# Side-chain preferences of a minibinder against a SnoaL-like domain

The target was a SnoaL-like domain-containing protein. Its binding site lay mainly across a set of β-strands, where exposed hydrophobic side chains were bordered by acidic ones, with a helix and loops at the margins. The binder was a 64-residue protein with three helices.

Target sequence: MDPKAEAEDIHQRREGKTSKSTAANNKAIVLEAIETLFNKRDYAAAERFWSPNYIQHSAHIAPGRDGLFGLVKSPPDTLNYEHDMIVAEGNLVIVHGRFSGSGAPTSWIAADILVMEEGVLAEHWDDTQDEATSVQSKSGNPMFGSSFPG

Starting binder: EFTREEARELIEEIFELRRKLGKDDKDFIIKLMLAGYLIEEKGKYDISLKEYLKQEIEYLKKQQ

This is the structural model for those sequences.
């Protein structure tokens, strides 16, 4: 292999490894942030996972970190989140999961886009749906996990 | 590398184009999740998520 081709090969491998390392790191940060806020409700610890300039696009959440944390404080302490899929590339993270225990009649299945900056959550979009029962489901397949609710 | 600003811009452009076309945005995030899963875990797509988003923008622009 000539020296130029070898140098280009090393450079490409480094970029690929750095991108995958960043993605894996960002997935871990997102999951820890979600666990700390939604499941543990440790607001002081959770604050450091979100940017002070956090931008919210959800129609259901007031702006900034205060809006998000305020939303989480409203439901009963039985609120729980579990994810089943998470993917990332660089600063883009997408996670799919279920919110249960909110006091509402049904759980919610959520898909969330998160944009990261310097290891914190900086921007968020979502879509949520009520979790369908087997009677409600047209496909006959659960929206989350391997079983229908109820 | 897929930077914060680049990711934000691609996502915002897709939602803007979808709004202009009158598309319901409820299923786009799920489609994006599935594409990322296929890229990461299954190897079904030979492109990156960044490239997938760019292709979606091109597709949506052609719908205008």
């Amino acid at each position: 292999m000539d020296p130029k081709a070898e140098a280009e090969d090393i450079h490409q491998r480094r970029e690929g490894k750095t991108s995958k390392s960043t993605a894996a790191n960002n997935k871990a940060i997102v999951l820890e942030a979600i666990e700390t806020l939604f499941n543990k409700r440790d607001y002081a610890a959770a604050e450091r996972f979100w940017s002070p300039n956090y931008i919210q696009h959800s129609a259901h959440i007031a702006p900034g970190r205060d809006g998000l944390f305020g939303l989480v404080k409203s439901p009963p302490d039985t609120l729980n989140y579990e994810h089943d899929m998470i993917v990332a590339e660089g600063n883009l993270v997408i996670v799919h999961g279920r919110f249960s225990g909110s006091g509402a009649p049904t759980s919610w299945i959520a898909a969330d886009i998160l944009v990261m900056e310097e290891g914190v959550l900086a921007e968020h979009w979502d879509d949520t749906q009520d979790e369908a029962t087997s009677v409600q489901s047209k496909s006959g397949n659960p929206m989350f996990g391997s079983s229908f609710p109820g | 590398e897929f930077t914060r600003e680049e990711a934000r811009e691609l996502i915002e452009e897709i939602f803007e184009l979808r709004r202009k076309l009158g598309k319901d945005d409820k299923d786009f995030i799920i489609k994006l999740m599935l594409a990322g899963y296929l890229i990461e875990e299954k190897g079904k797509y030979d492109i990156s998520l960044k490239e997938y988003l760019k292709q979606e923008i091109e597709y949506l622009k052609k719908q205008q």

All structures and changes in binding described here were predicted, and none was measured. Each round introduced mutations into the current lead, initially the starting binder, and compared the variant with it. Mutations always refer to the binder.

## Helix 2 and the flanking loops

In round 1, predicted binding after M33F/S48T deteriorated. Binder M33, in helix 2, had rested against target M85, V87, I94, V95 and H96, whereas loop residue S48 only grazed target E89. The variant could not be placed reliably on the target. A rigid ring may suit this patch less well than flexible methionine, although the two mutations were not separated.

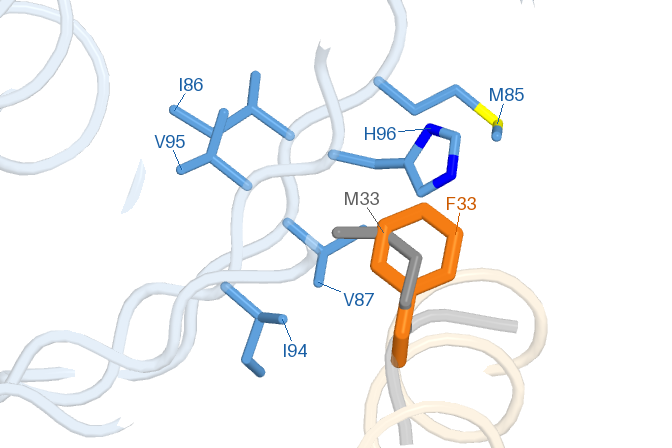
M33F beside target M85, V87, I94 and H96, with the old side chain in gray, the new one in orange and target residues in blue. Dashes in these pictures mark polar contacts in a single prediction; the text goes by what most predictions agree on, which may be fewer bonds.

The round 2 variant, M33F/L49N, was predicted to be strongly affinity-lowering, and its position was again uncertain. Binder L49, in helix 3, had lain against target E89 and formed a backbone hydrogen bond with it. Since round 1 shared M33F and lost less, a polar residue at 49 was probably more costly than threonine at 48.

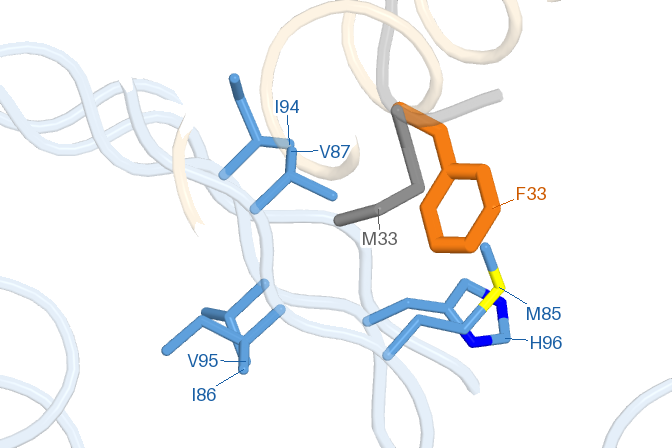
M33F overlaid on the lead's pose, near target M85, V87, I94 and H96.

For F15M/E40R/L49E/K50R in round 3, the computed outcome was strongly negative, with no dependable binding mode. Binder F15 had covered target I113 and W125, E40 had formed a salt bridge with target K27, and L49 and K50 had hydrogen-bonded to target E89 through the backbone. Arginine facing K27 and glutamate facing E89 would both bring like charges together, a plausible source of the loss.

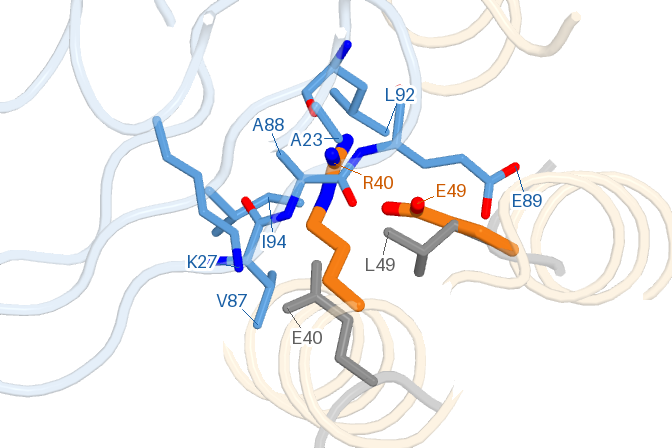
E40R and L49E overlaid on the lead's pose, near target K27, V87, A88 and E89.

In round 4, the predicted effect of F2K/K23F on target engagement was a large reduction. Binder F2, in the N-terminal loop, had touched target E89 and L92 and made backbone hydrogen bonds with N91, while binder K23 had no persistent contact. No reliable complex emerged, so it was unclear whether burying a charge or exposing a ring was responsible.

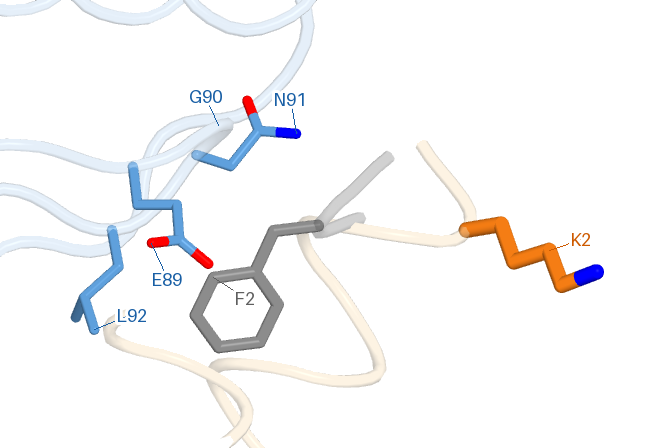
F2K overlaid on the lead's pose, near target E89, N91 and L92.

Modelled binding after F2L/E12K/L21Y/M33F, in round 5, deteriorated. Binder L2 preserved the contacts of phenylalanine, and position 21 stayed clear of the target. In helix 1, K12 lost the glutamate's hydrogen bond to target H57 and only brushed W125, though it removed a like-charge pairing with target E123. Binder F33 no longer reached target V95, and binder L32 lost target I113, suggesting a looser fit along both helices.

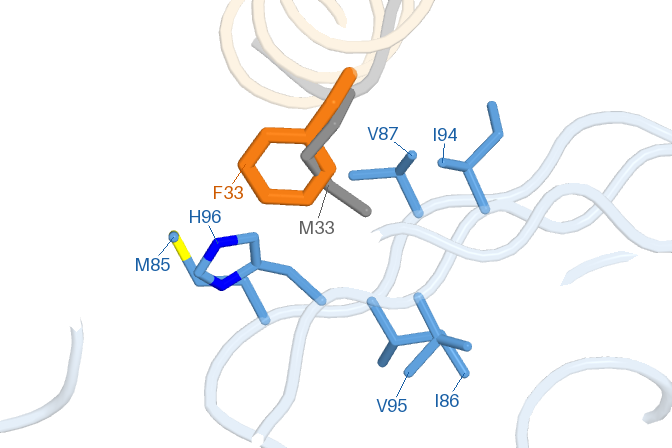
M33F among target M85, V87, I94, V95 and H96.

## The hydrophobic face and its rim

The round 6 variant, T3S/Y37H, was predicted to be affinity-enhancing and became the current lead. Binder S3 skimmed target N91 as threonine had, and H37, in helix 2, lay against target M85 as tyrosine had. A smaller ring may have fitted this rim more easily, but the unchanged contacts did not explain the gain.

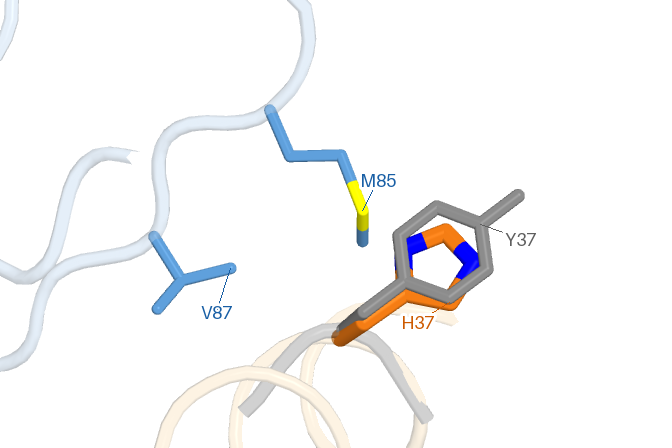
Y37H next to target M85 and V87.

For F2L/A7D/F15Q/L49A in round 7, the computed outcome was strongly negative, and the binder had no well-defined placement. Binder A7 had sat against target V115, and F15 against target I113 and W125. Aspartate and glutamine would present polar groups to these nonpolar surfaces, while alanine at 49 would offer little side chain to target E89.

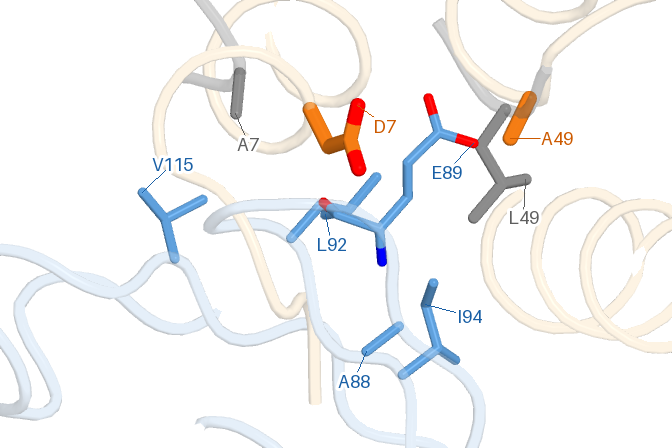
L49A and A7D overlaid on the lead's pose, near target E89, L92 and V115.

In round 8, the predicted effect of R4I/K26M/M33A/L49N was a large fall in engagement, leaving the geometry unresolved. Binder R4, in helix 1, had lain along target V115 to E117 and paired with E123, and K26, in helix 2, had met target D127 and Q129. Removing positive charges beside acidic residues was probably unfavorable, as was stripping hydrophobic bulk from positions 33 and 49.

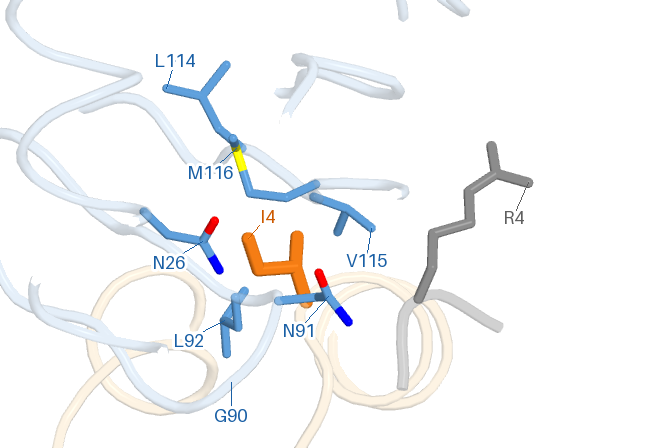
R4I overlaid on the lead's pose, near target L114, V115 and M116.

Predicted binding after F2A/F15D/I29W/M33E, in round 9, deteriorated sharply, and no trustworthy complex was obtained. Binder I29, in helix 2, had nestled against target A111, I113, D126 and D127, where tryptophan may have been too large. The variant also lost the ring at position 2 and put carboxylates at 15 and 33, where burial would be expected to carry a desolvation penalty.

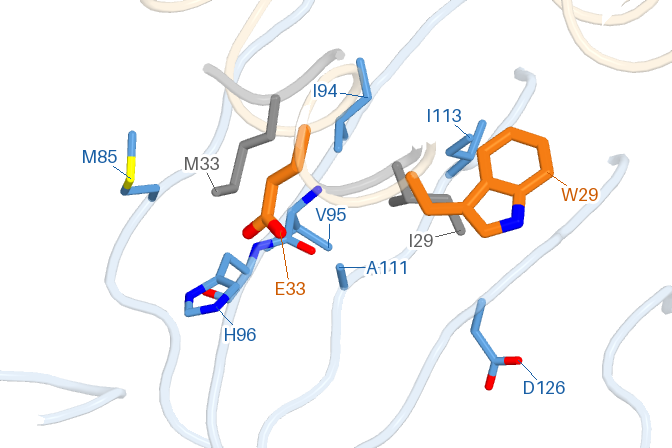
I29W and M33E overlaid on the lead's pose, near target M85, I94, A111 and I113.

The round 10 variant, R4M/E5Y/L32A/M33I, was predicted to be strongly affinity-lowering, with an uncertain pose. Binder E5 had been near the like-charged target E117, but any relief from replacing it was outweighed. Methionine at 4 could not form a salt bridge, alanine at 32 was unlikely to cover target I94 and I113 as leucine had, and branched isoleucine lacked the reach of M33.

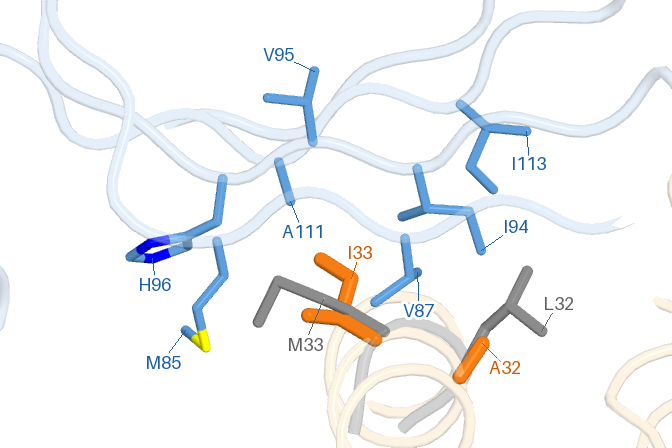
M33I and L32A near target M85, I94, H96 and I113.

## The surface from target M85 to H96

For F2L/D27E/G36V/I39R in round 11, the computed outcome was strongly positive, and the variant became the current lead. In helix 2, G36 had scarcely met target V87, whereas valine contacted both V87 and A88. Binder R39 formed a salt bridge with target E89, where isoleucine had made no lasting contact. Binder E27 remained away from the target, and L2 kept only a slight touch on target N91.

Elsewhere, binder R4 gained hydrogen bonds to the backbone of target N53 and A122, while binder I11 and L32 lost contact with target I113. Filling the space at 36 and complementing the charge of E89 were plausible contributors, though neither was tested alone.

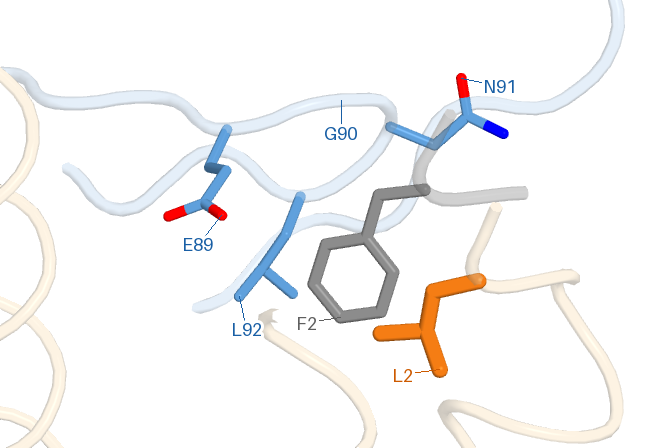
F2L beside target E89, N91 and L92.

In round 12, the predicted effect of S3T/M33F/V36M/E56Y was reduced engagement. Binder positions 3 and 56 stayed off the target. Binder M36 extended to target L92 and I94, but F33 traded target V95 and H96 for I86 and V87, and binder L32 and K26 lost target L92 and A111, respectively. The larger side chains may have shifted helix 2, so wider contact at one position did not ensure a better fit.

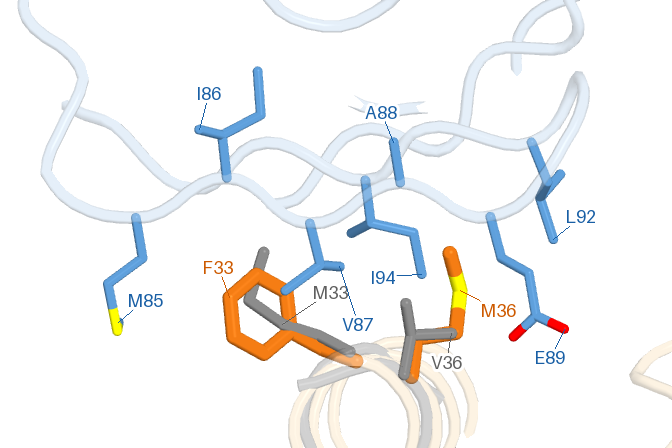
M33F and V36M near target M85, V87, A88, L92 and I94.

Modelled binding after E12D/M33E/E40N/Y45L, in round 13, deteriorated greatly. The shorter D12 kept a hydrogen bond to target W125 but lost target H57, and E33 lost target V95 and H96. Neutral N40 still bonded to the backbone of target A88 but gave up the K27 salt bridge and V87 contact. In the loop, L45 lacked the tyrosine's contact with target E89, and binder H37 also left target M85. The loss thus appeared to be spread across the interface.

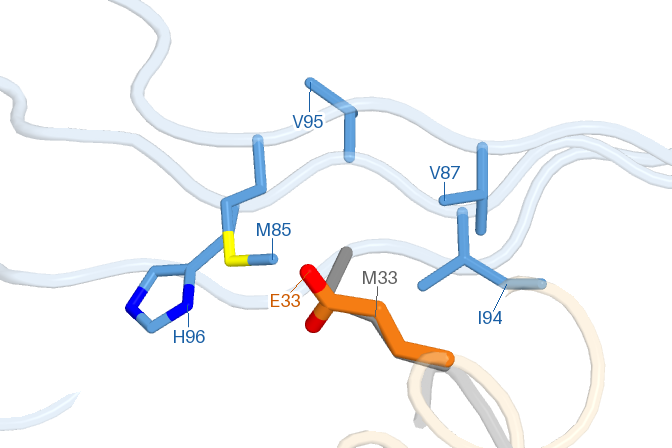
M33E near target M85, I94, V95 and H96.

The round 14 variant, K26I/F28M/M33Y/L49I, was predicted to be strongly affinity-lowering and could not be positioned with confidence. Binder K26 had hydrogen-bonded to target Q129 and the I109 backbone, which an isoleucine side chain cannot do. Tyrosine again put a ring at 33. The other mutations were milder: binder F28 had only grazed target I113, and L49 had leaned on target E89 and L92.

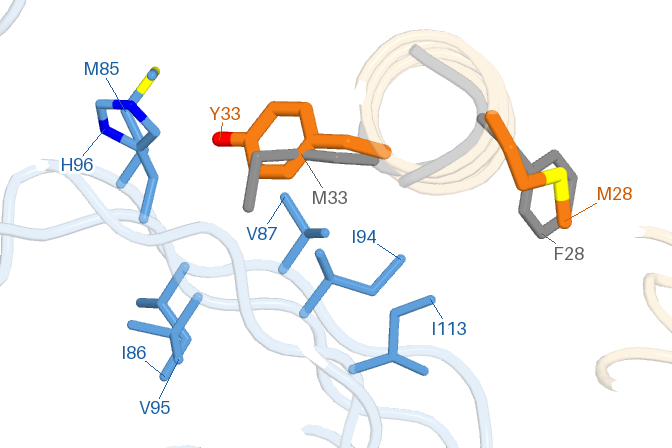
M33Y and F28M near target M85, I94, H96 and I113.

For L2P/R4K/I30V/V36A in round 15, the computed outcome was strongly negative, without a credible binding mode. Binder R4 had bridged target E117 and E123 while bonding to the target backbone, a network that lysine's single amino group could hardly reproduce. Alanine at 36 would also cover less of target V87 and A88. Binder L2 and I30 had made only marginal contacts.

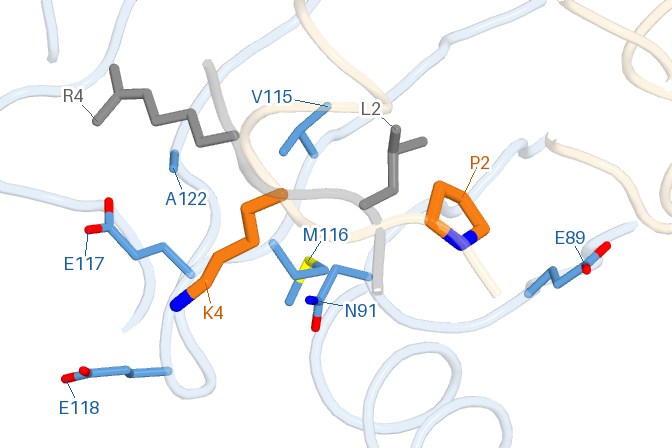
R4K and L2P near target N91, V115, E117 and A122.

In round 16, the predicted effect of M33E/R39P was a large drop in engagement, and the complex was poorly defined. Glutamate at 33 would face the largely nonpolar patch around target M85 and I94. Proline at 39 removed the partner of target E89 and, lacking a backbone NH, may also have distorted helix 2.

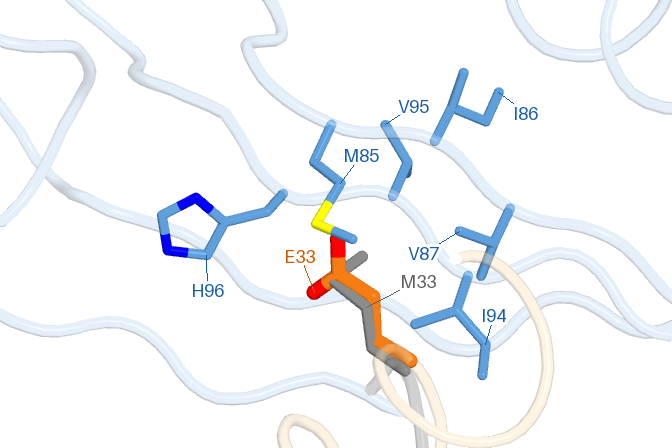
M33E overlaid on the lead's pose, near target M85, V87, I94 and H96.

## The two helices and the region around target W125

Predicted binding after E12I/V36G/H37Y/L38E, in round 17, deteriorated markedly. Binder I12 lost the target H57 contact and W125 hydrogen bond, and G36 only brushed target V87. Binder Y37 still met target M85, and position 38 remained out of contact. The binder's N-terminus gained contacts with target T22, N91 and L92, but R4 lost its bonds to the target backbone. The result was consistent with useful roles for E12 and V36, without isolating either.

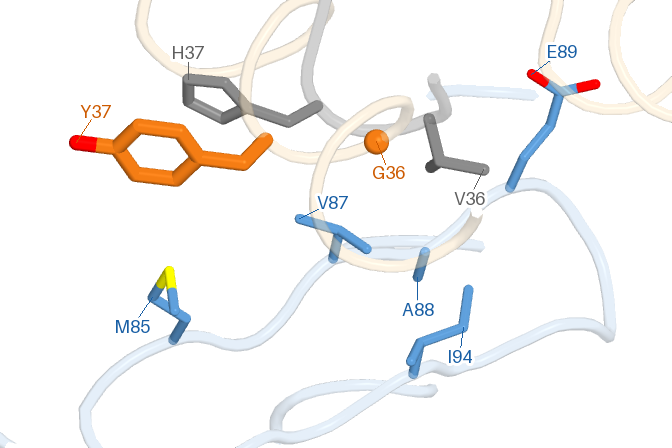
V36G and H37Y near target M85, V87 and A88.

The round 18 variant, I11Y/I29L, was predicted to be strongly affinity-lowering. Binder Y11, in helix 1, added target I113 to its W125 contact, while L29 kept target A111 and I113 but lost D126. Binder A7 and R8 no longer rested on target V115 and E123, respectively, and E12 lost its hydrogen bond to target W125. The bulky tyrosine may have nudged helix 1 out of place.

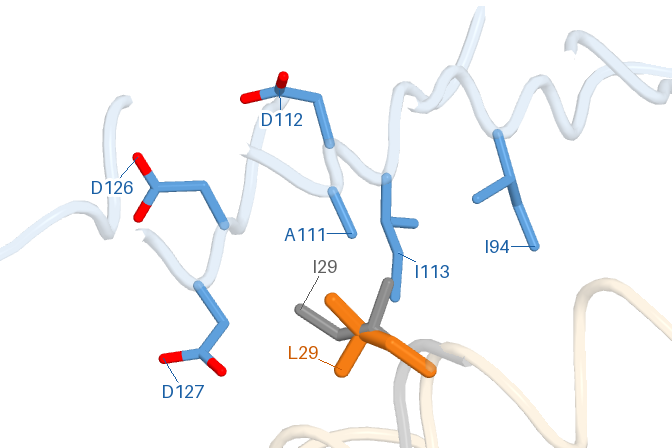
I29L near target A111, I113, D126 and D127.

For L2S/R8K in round 19, the computed outcome was strongly negative, and the pose was unreliable. Binder L2 had only skimmed target N91, whereas R8, in helix 1, had lain against target W125 and formed a salt bridge with E123. Lysine kept the charge but not the flat guanidinium group, which may have mattered, although a contribution from L2S could not be excluded.

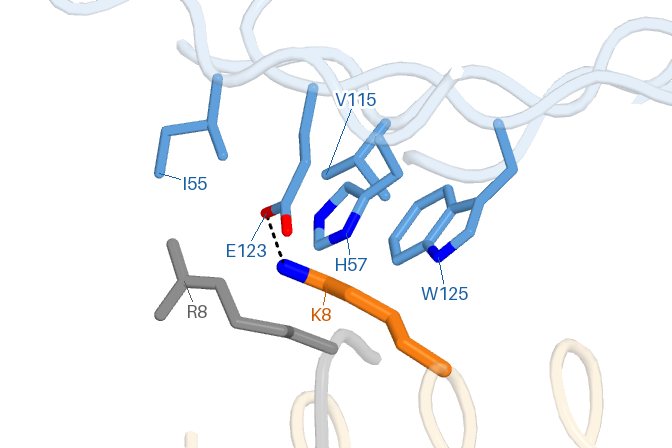
R8K near target H57, E123 and W125.

## The interface as a whole

The best design was the round 11 variant, which carried F2L/T3S/D27E/G36V/Y37H/I39R. It had a confidently modelled interface and was predicted to bind far better than the starting binder.

Final binder: ELSREEARELIEEIFELRRKLGKDDKEFIIKLMLAVHLREEKGKYDISLKEYLKQEIEYLKKQQ

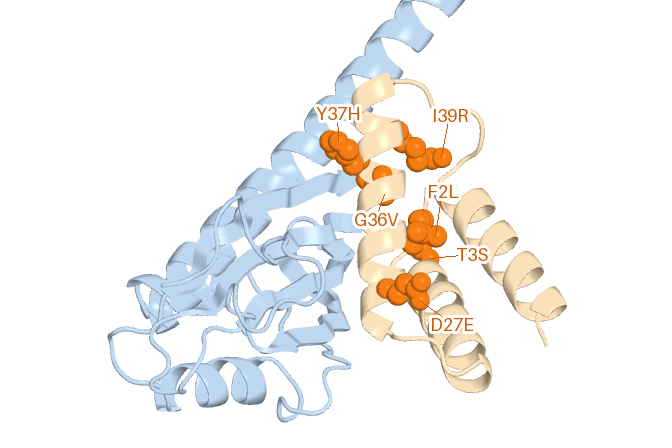
The final complex, with the target in pale blue, the binder in pale orange and side chains that differ from the start as orange spheres.

Because mutations always came in groups, preferences at single positions remained inferences. The predictions favored a closely fitted hydrophobic face on binder helix 2: I29 against target A111 and I113, L32 against L92 and I94, flexible M33 between M85 and H96, and compact V36 over V87 and A88, with H37 at the rim. On helix 1, they favored small A7 against target V115, and I11 and F15 against target W125. Binder L49 suited the edge at target E89 and L92, whereas position 2 did not require a ring.

Around this core, the predictions favored long, complementary polar side chains: binder R4 for target E117 and E123, R8 for E123 and W125, E12 for H57 and W125, K26 for Q129 and the I109 backbone, R39 for E89, and E40 for K27. They disfavored variants that put charge on the hydrophobic face, placed rings at 11, 29 or 33, shrank 32 or 36, opposed a target charge with a like one, or replaced R4 or R8, even with lysine.